Substitutions in a minibinder against a sensor domain-containing protein

The target is a sensor domain-containing protein from Streptosporangiaceae.

Target sequence: MISVTLSLLLALSPATAIEIPKNFLISERDARRHLSPADAEEQGHEISDKLTKPLELNPCGHRRAVDRDRAAIRTITHWTSAPGYSSEQLVIYKGPRAAHSAFTGLRAEVKRCARKGDPSEPRIKIRWRTSKATAGDESIGMGYQTWQDGSVNETITGIVARRGSALMIYTTTEGIYDPGRLTKNARKMAIKVCKLPGVC

Starting binder sequence: MSIREFVRRASRRPEVHRAEKGWLLIDVEAEDPEAFASALADDAGPEIMAARLSPSGDALFALFRTRSGQLGVLRARRRR

Co-folded model of the target and the binder:
């Protein structure tokens, strides 16, 4: 009687806990710098690794099913009392299909929700728009303007890029960064994320 | 009270006004800004993106964004 030899199953997928190293994001060293008491009254930074953090560009204002496929996230925000706002967000998905789904979902949402407003503020209108961008495997310029009384109040400029299983988002209000800086940062991060295991 | 409920209530207060660039500016008085900061620091929702006490502890500053994308700054001052 021939004993059946149990072959080692090479399909065992180890649970890989990816971690974004400290100071991995482009703005992170500045965000971790101690502010003087005077500066802290006029500006601030926040760093969050919460997996539940919303995407920094979110035209429909809701969560996505693909959010369950996040392996790691870091969100850095900077604000000033002028006022001003900028952000850097890196999301590592469990695989490139999930990251691609998140990217294509955002691209579809920006069209579907382009003029979605807030019913409690009927005098404030929001209009999303897109532009060409070149970073990573796929990218899109994505921003919005707020409107009041037929005039633009604020413009938020952004870029979304994917490289492998990573999605990166850069945003700024007018007067913080020029749009070219967002593209430069997205391109730099799209190279840098390939240093993370399994991302590329 | 959740931070989403707080932002919703604060945006309806009489002292709500808009900055020149179309940001909401919400300026309120609170008896305990530090307790306020603790509640805001526990935020898991999309409405509060950052919060910080002033160095003196006399005011809380919070950056928020509504679901539609409207940006705003909350200042909660110690009641006096």
């Amino acid at each position: 009687m021939i004993s059946v030899t149990l072959s080692l199953l090479l399909a065992l997928s180890p649970a890989t806990a990816i971690e974004i190293p400290k100071n991995f994001l482009i703005s992170e060293r500045d965000a971790r710098r101690h502010l003087s008491p005077a500066d802290a009254e006029e500006q601030g930074h926040e760093i969050s690794d919460k997996l539940t953090k919303p995407l920094e560009l979110n035209p429909c204002g809701h969560r996505r099913a693909v959010d369950r496929d996040r392996a790691a996230i870091r969100t850095i925000t900077h604000w000033t009392s002028a006022p001003g706002y900028s952000s850097e967000q890196l999301v590592i998905y469990k695989g490139p299909r999930a990251a691609h789904s998140a990217f294509t979902g955002l691209r579809a949402e920006v069209k579907r929700c382009a003029r979605k407003g807030d019913p409690s503020e009927p005098r404030i209108k929001i209009r999303w728009r897109t532009s060409k961008a070149t970073a990573g495997d796929e990218s899109i310029g994505m921003g919005y303007q707020t409107w009041q009384d037929g005039s633009v109040n604020e413009t938020i400029t952004g870029i979304v890029a994917r490289r492998g299983s990573a999605l990166m988002i850069y945003t700024t209000t007018e007067g913080i960064y020029d749009p070219g800086r967002l593209t430069k940062n997205a391109r730099k991060m799209a190279i840098k994320v390939c240093k993370l295991p399994g991302v590329c | 009270m959740s931070i989403r409920e707080f932002v919703r209530r604060a945006s309806r207060r009489p002292e709500v006004h808009r900055a020149e660039k179309g940001w909401l500016l919400i300026d309120v008085e609170a008896e305990d800004p530090e307790a306020f900061a603790s509640a805001l620091a526990d935020d898991a929702g999309p409405e509060i993106m950052a919060a910080r006490l002033s160095p003196s502890g006399d005011a809380l500053f919070a950056l928020f964004r509504t679901r539609s994308g409207q940006l705003g700054v909350l200042r909660a001052r110690r009641r006096r």

All structures and effects on binding below come from a prediction model, so they are presumably sensible estimates, but none has been measured.

1. Q: What does R18->E/F61->M do to the starting binder? A: It is predicted to strengthen binding greatly and becomes the baseline. On strand 1, R18 grazes target I124 and Q148, while glutamate grazes only Q148. On strand 4, methionine takes over the contact with target W79. The binder shifts, its K21 gaining a salt bridge to target E174 and its R65 losing one to target E56. This mutant alone cannot assign the credit to either substitution.

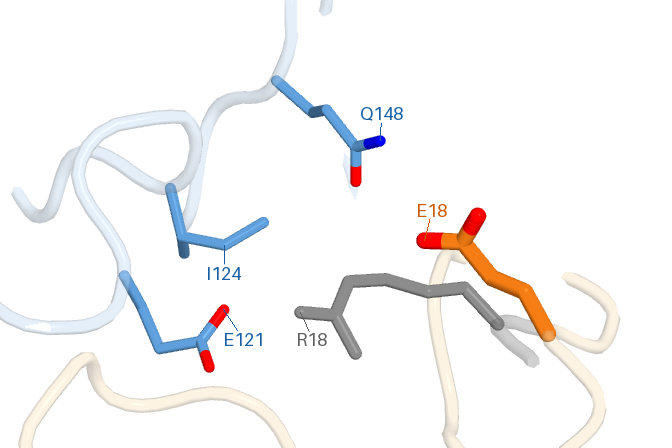
R18->E beside target E121, I124 and Q148, with the old side chain gray, the new one orange and target residues blue. Each close-up shows one of several predicted models, with close polar atoms joined by dashes; the description keeps to bonds found in a majority of the models.

2. Q: How does S68->D, in a binder loop, fare? A: It is far inferior by the score. Serine rests against target I124, whereas aspartate, in a shifted pose, meets target K116 and lies near target D118. Repulsion between the two aspartates is a plausible cause, and the backbone hydrogen bond from binder M49 to target K53 also disappears.

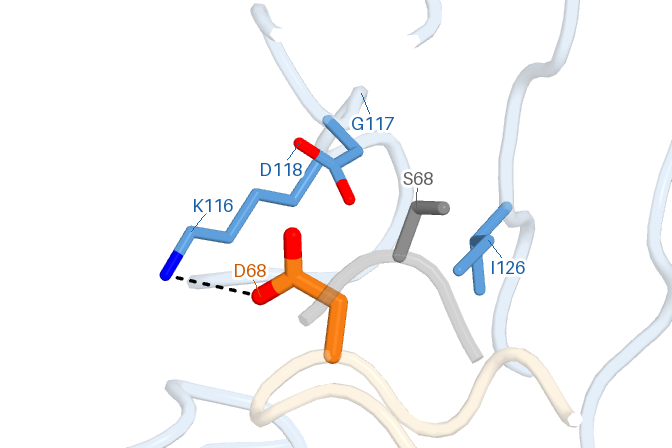
S68->D with target K116, G117, D118 and I126, the old binder laid onto the new pose.

3. Q: What follows from R65->F on the binder's strand 4? A: Binding is predicted to weaken sharply. Arginine hydrogen-bonds to target Y85, and with phenylalanine the binder cannot be placed reliably. A phenyl ring can stack with tyrosine but has no polar group to replace that bond, which suggests that this site needs a long hydrogen-bond donor.

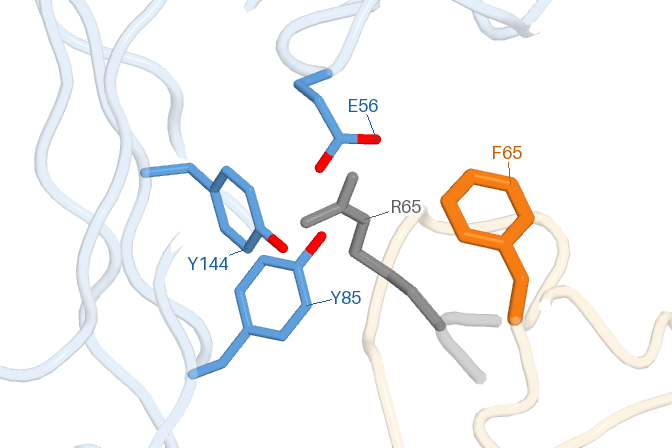
R65->F with target E56, Y85 and Y144.

4. Q: What about reversing a charge in a binder loop with R67->E? A: This is computed to be highly unfavorable. Arginine lies against target D118, while glutamate forms a salt bridge with target K116 instead. Binder S68 moves from target I124 to D118, and binder M49 loses its backbone bond to target K53. The new ion pair apparently cannot make up for the arrangement it displaces.

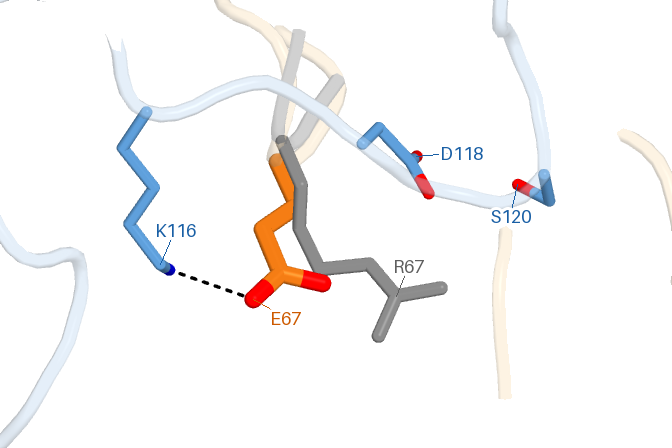
R67->E near target K116, D118 and S120.

5. Q: How does the binder respond to E18->L/L71->P? A: The pair is predicted to diminish binding greatly. E18 only brushes target Q148, but L71, on strand 5, sits against target Y85 and I156. The mutant has no dependable placement. Proline lacks the backbone NH used in strand pairing and has less reach than leucine, making it the likelier culprit, though the two substitutions are not tested separately.

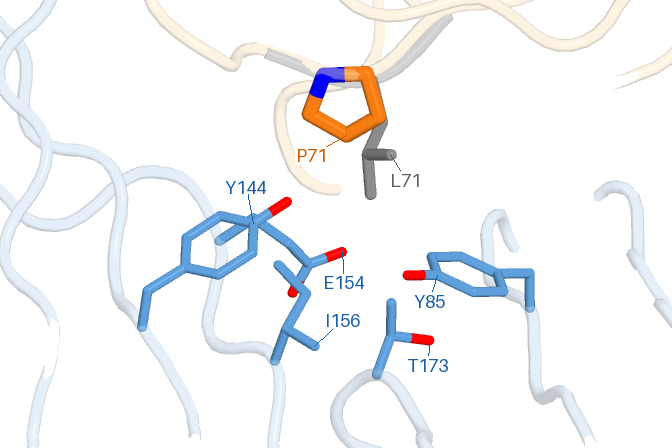
L71->P laid onto the earlier design's pose, with target Y85, Y144, E154, I156 and T173.

6. Q: What is the effect of E20->I on the binder's strand 1? A: The mutant is much inferior by the score. Glutamate makes only glancing contact with target A82 and P83, yet isoleucine leaves the binding mode uncertain. Such slight contacts do not explain so large an effect.

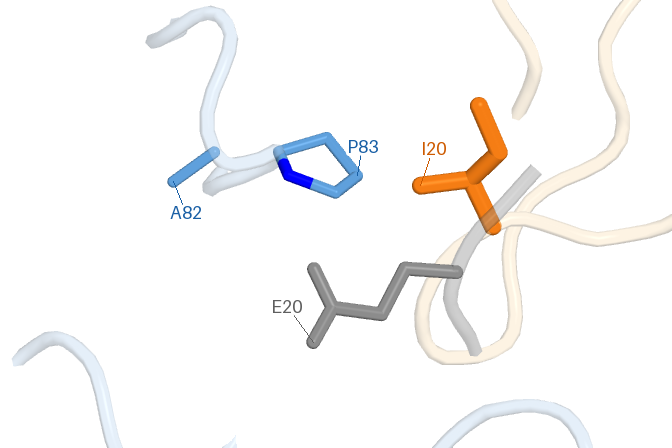
E20->I next to target A82 and P83.

7. Q: What happens with K21->L/R67->I, both in binder loops? A: Together they are predicted to weaken binding severely. K21 touches target E154 and forms a salt bridge with target E174, while R67 meets target D118. With both replaced, no convincing complex emerges. Removing positive charges that face acidic residues probably spoils the match, but the share of each substitution is unknown.

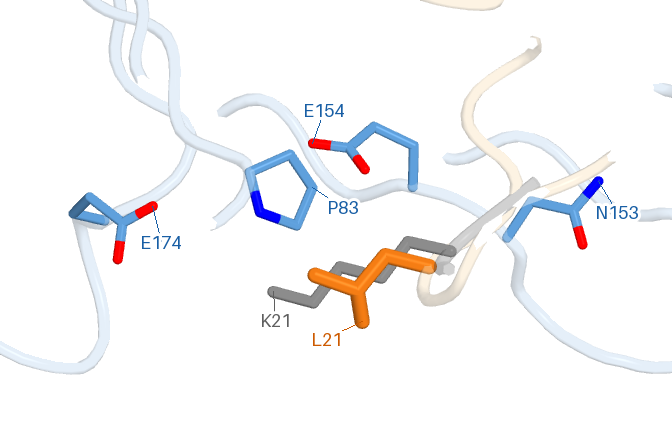
K21->L with target P83, N153, E154 and E174.

8. Q: How does the aromatic exchange W23->F on the binder's strand 2 turn out? A: It is computed to be very unfavorable. Tryptophan covers target P83, G84 and Y85 and hydrogen-bonds to target E154, whereas the mutant's position on the target is unresolved. Phenylalanine is smaller and lacks the indole NH, so both coverage and hydrogen bonding may matter.

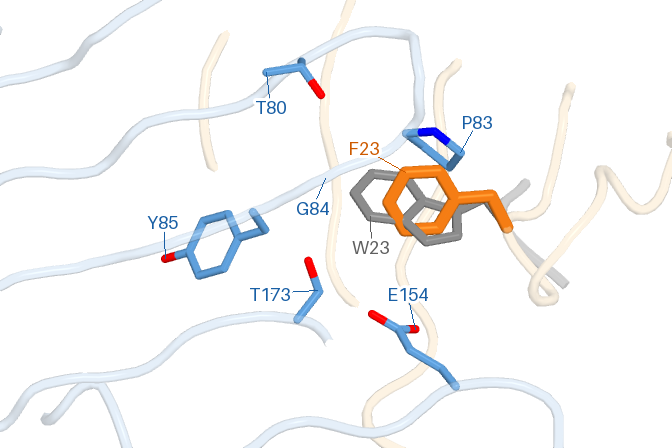
W23->F among target residues including P83, G84, Y85 and E154.

9. Q: What does A50->V do on the binder's strand 3? A: It is predicted to diminish binding. Alanine fits against target E46 and T77, while valine meets target W79 in a shifted pose. Salt bridges form to target K53 and E56, but binder K21 loses its bridge to target E174 and binder M49 its backbone bond to target K53. The branched side chain may be too bulky for the original fit.

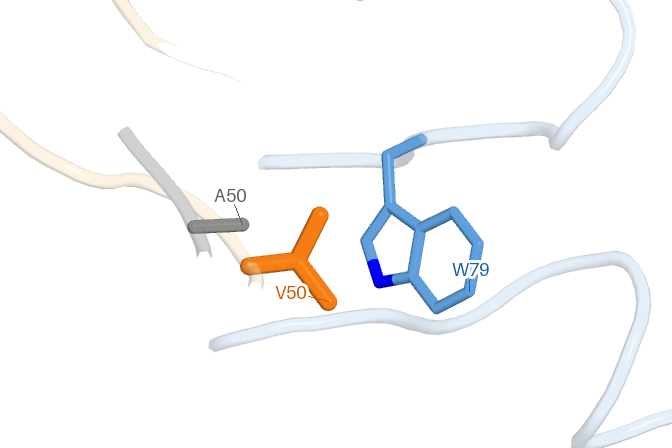
A50->V with target W79, the old binder laid onto the new pose.

10. Q: And A50->I at the same binder position? A: This mutant is far inferior by the score. Alanine's fit against target E46 and T77 gives way to a complex too uncertain to interpret. Isoleucine is branched like valine but larger, and its greater penalty is consistent with limited room here.

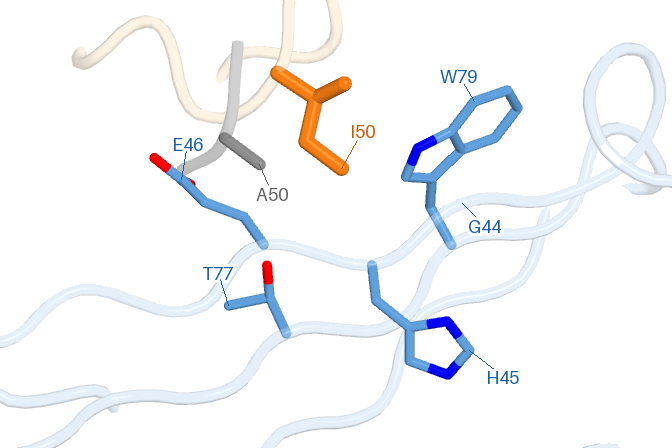
A50->I with target G44, H45, E46, T77 and W79.

11. Q: What comes of M49->I, next door on the binder's strand 3? A: It is predicted to boost binding and is carried into the baseline. Methionine contacts target Y85 and makes a backbone hydrogen bond to target K53. Isoleucine loses that bond here but touches both target T77 and Y85, perhaps because its compact, strand-favoring shape suits that surface. Elsewhere, binder E47 gains a salt bridge to target K53, while binder K21 loses its bridge to target E174.

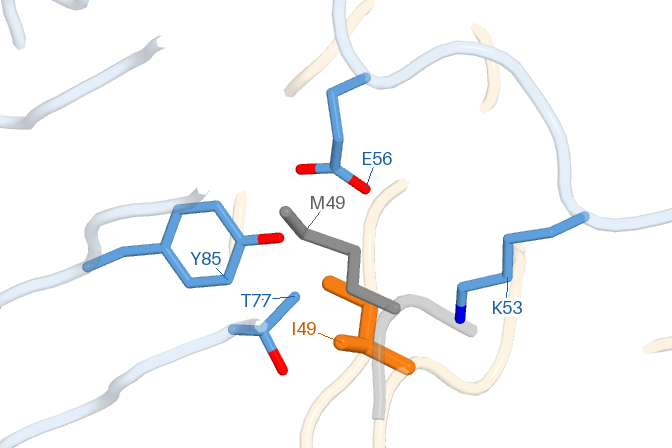
M49->I with target K53, E56, T77 and Y85.

12. Q: How does R4->K on the binder's helix 1 compare with the baseline? A: It is computed to be unfavorable. Arginine sits near the similarly charged target R123, while lysine has no lasting target contact, and binder K21 parts from target E154. Moving away from a like charge would ordinarily help, so the local contacts do not account for the result.

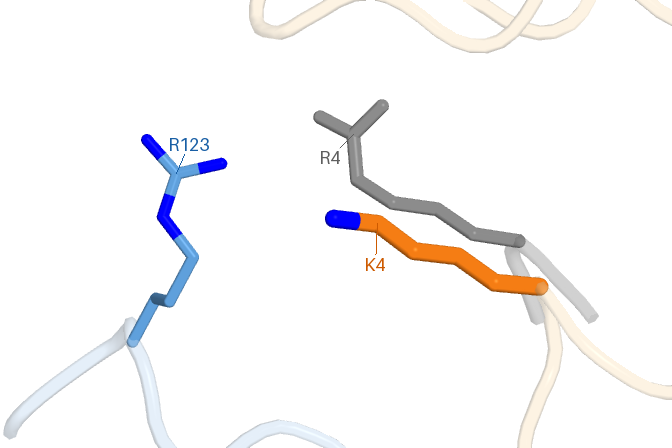
R4->K near target R123.

13. Q: What results from L25->M on the binder's strand 2? A: The mutant is superior by the score and becomes the baseline. Neither side chain touches the target consistently, so the effect is presumably indirect. Binder R67 returns to target D118, and binder S68 hydrogen-bonds to that residue's backbone and meets target I124. These gains may outweigh the lost links from binder E47 to target K53 and from binder R65 to target Y85.

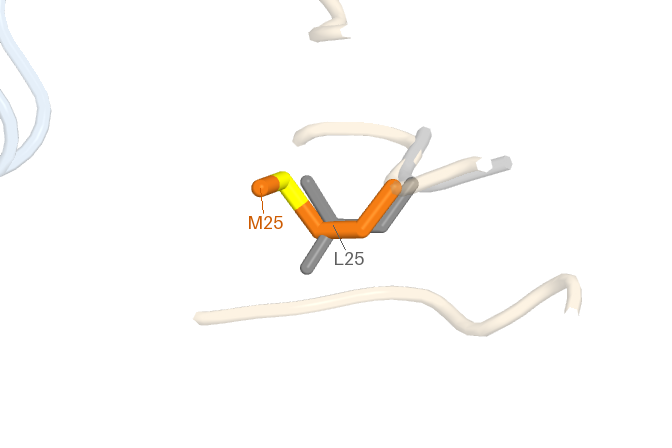
L25->M, with no target residue near enough to be drawn.

14. Q: What does the binder loop substitution K21->Q do? A: It is predicted to weaken binding substantially. In this baseline, lysine lies along target E154 and hydrogen-bonds to the backbone of target E174. Glutamine touches target P83 instead. Since glutamine is polar but neutral, positive charge seems important beside these acids, which also fits the earlier mutant carrying leucine here.

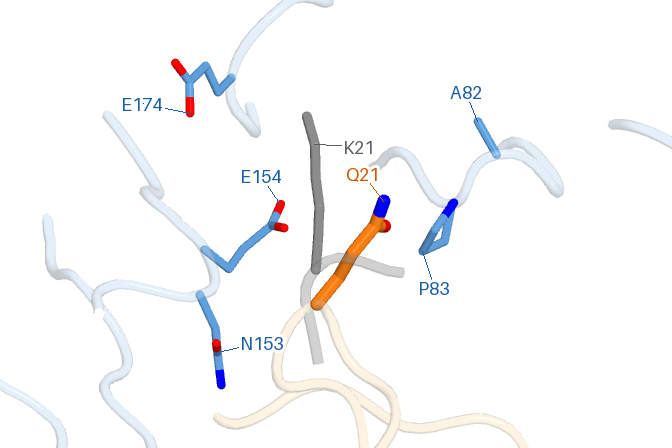
K21->Q with target A82, P83, N153, E154 and E174.

15. Q: What if E18->R restores the binder's original residue on strand 1? A: The reversal is computed to be strongly unfavorable. Glutamate now hydrogen-bonds to target Q148, while arginine bonds to target N153. Binder K21 loses contact with target E154, and binder M61 with target W79. This isolates a preference for glutamate in the present baseline, possibly because it better suits the positive charge of nearby target R123.

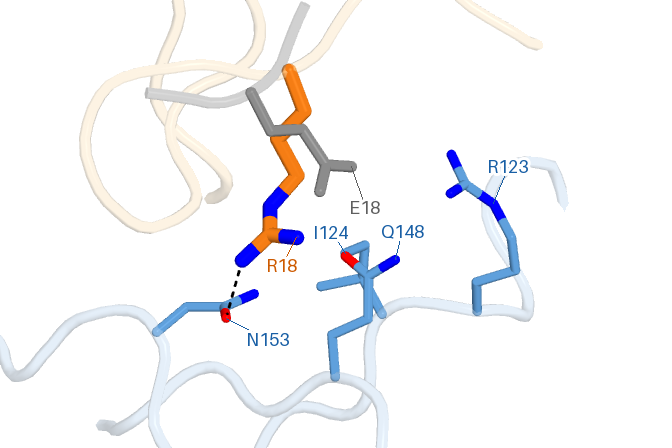
E18->R with target R123, I124, Q148 and N153.

16. Q: How does A59->L on the binder's strand 4 fare? A: It is predicted to strengthen binding and is kept. Alanine has no persistent target contact, whereas leucine reaches target E41, probably lying against the nonpolar part of its side chain. Binder M25 now meets target S81 and P83, and binder A50 meets target T77. The added packing along the strands seems to outweigh lost contacts, including those of binder S2 and I3 with target S120 and E121.

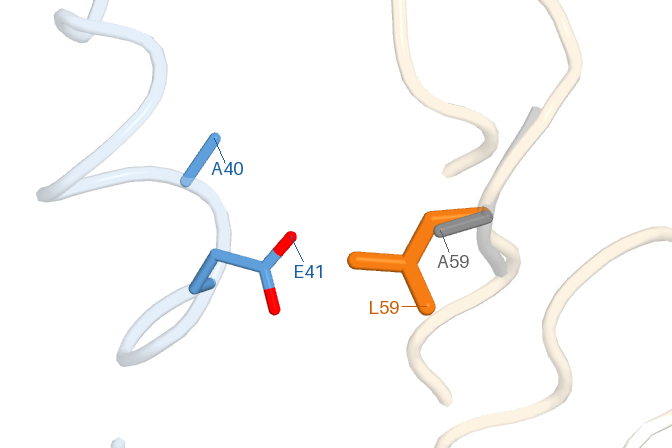
A59->L with target A40 and E41, the old binder laid onto the new pose.

The best design overall carries R18->E/L25->M/M49->I/A59->L/F61->M. It is far superior to the start by the score, and its interface is predicted with confidence.

Final binder sequence: MSIREFVRRASRRPEVHEAEKGWLMIDVEAEDPEAFASALADDAGPEIIAARLSPSGDLLMALFRTRSGQLGVLRARRRR

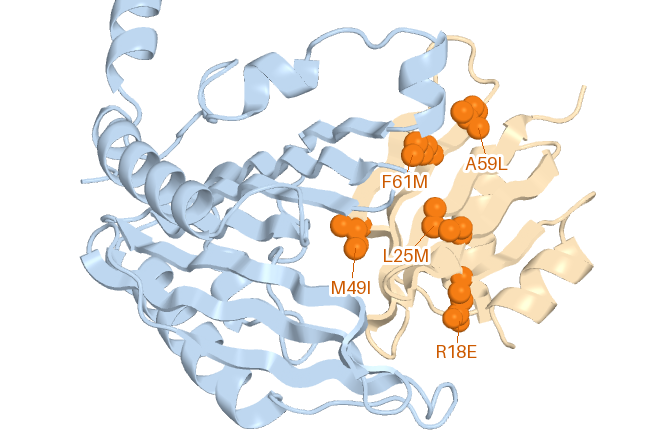
The whole final complex, with the target pale blue, the binder pale orange and side chains that differ from the start as orange spheres.

The predictions favor a binder whose strands lay nonpolar side chains over the target stretch from W79 to Y85. Binder W23 covers target P83 to Y85 and hydrogen-bonds to target E154, binder M61, L63 and V73 gather at target W79, and binder L71 meets target Y85 and I156. Among the residues tried, the binder does best with isoleucine at 49, methionine at 25 and leucine at 59, while position 50 appears to need the small size of alanine.

Around this patch, the predictions favor complementary charges and hydrogen bonds. In the final model, binder K21 faces target E154 and E174, binder E18 pairs with target R123, binder R67 lies on target D118, and binder R65 bonds to target Y85 and Y144. On the binder, they argue against acids at 67 or 68, a neutral residue at 21, arginine at 18, branched bulk at 50, phenylalanine at 23 or 65 and, less certainly, proline at 71. They also favor keeping binder R4 and E20, for reasons the contacts leave unclear.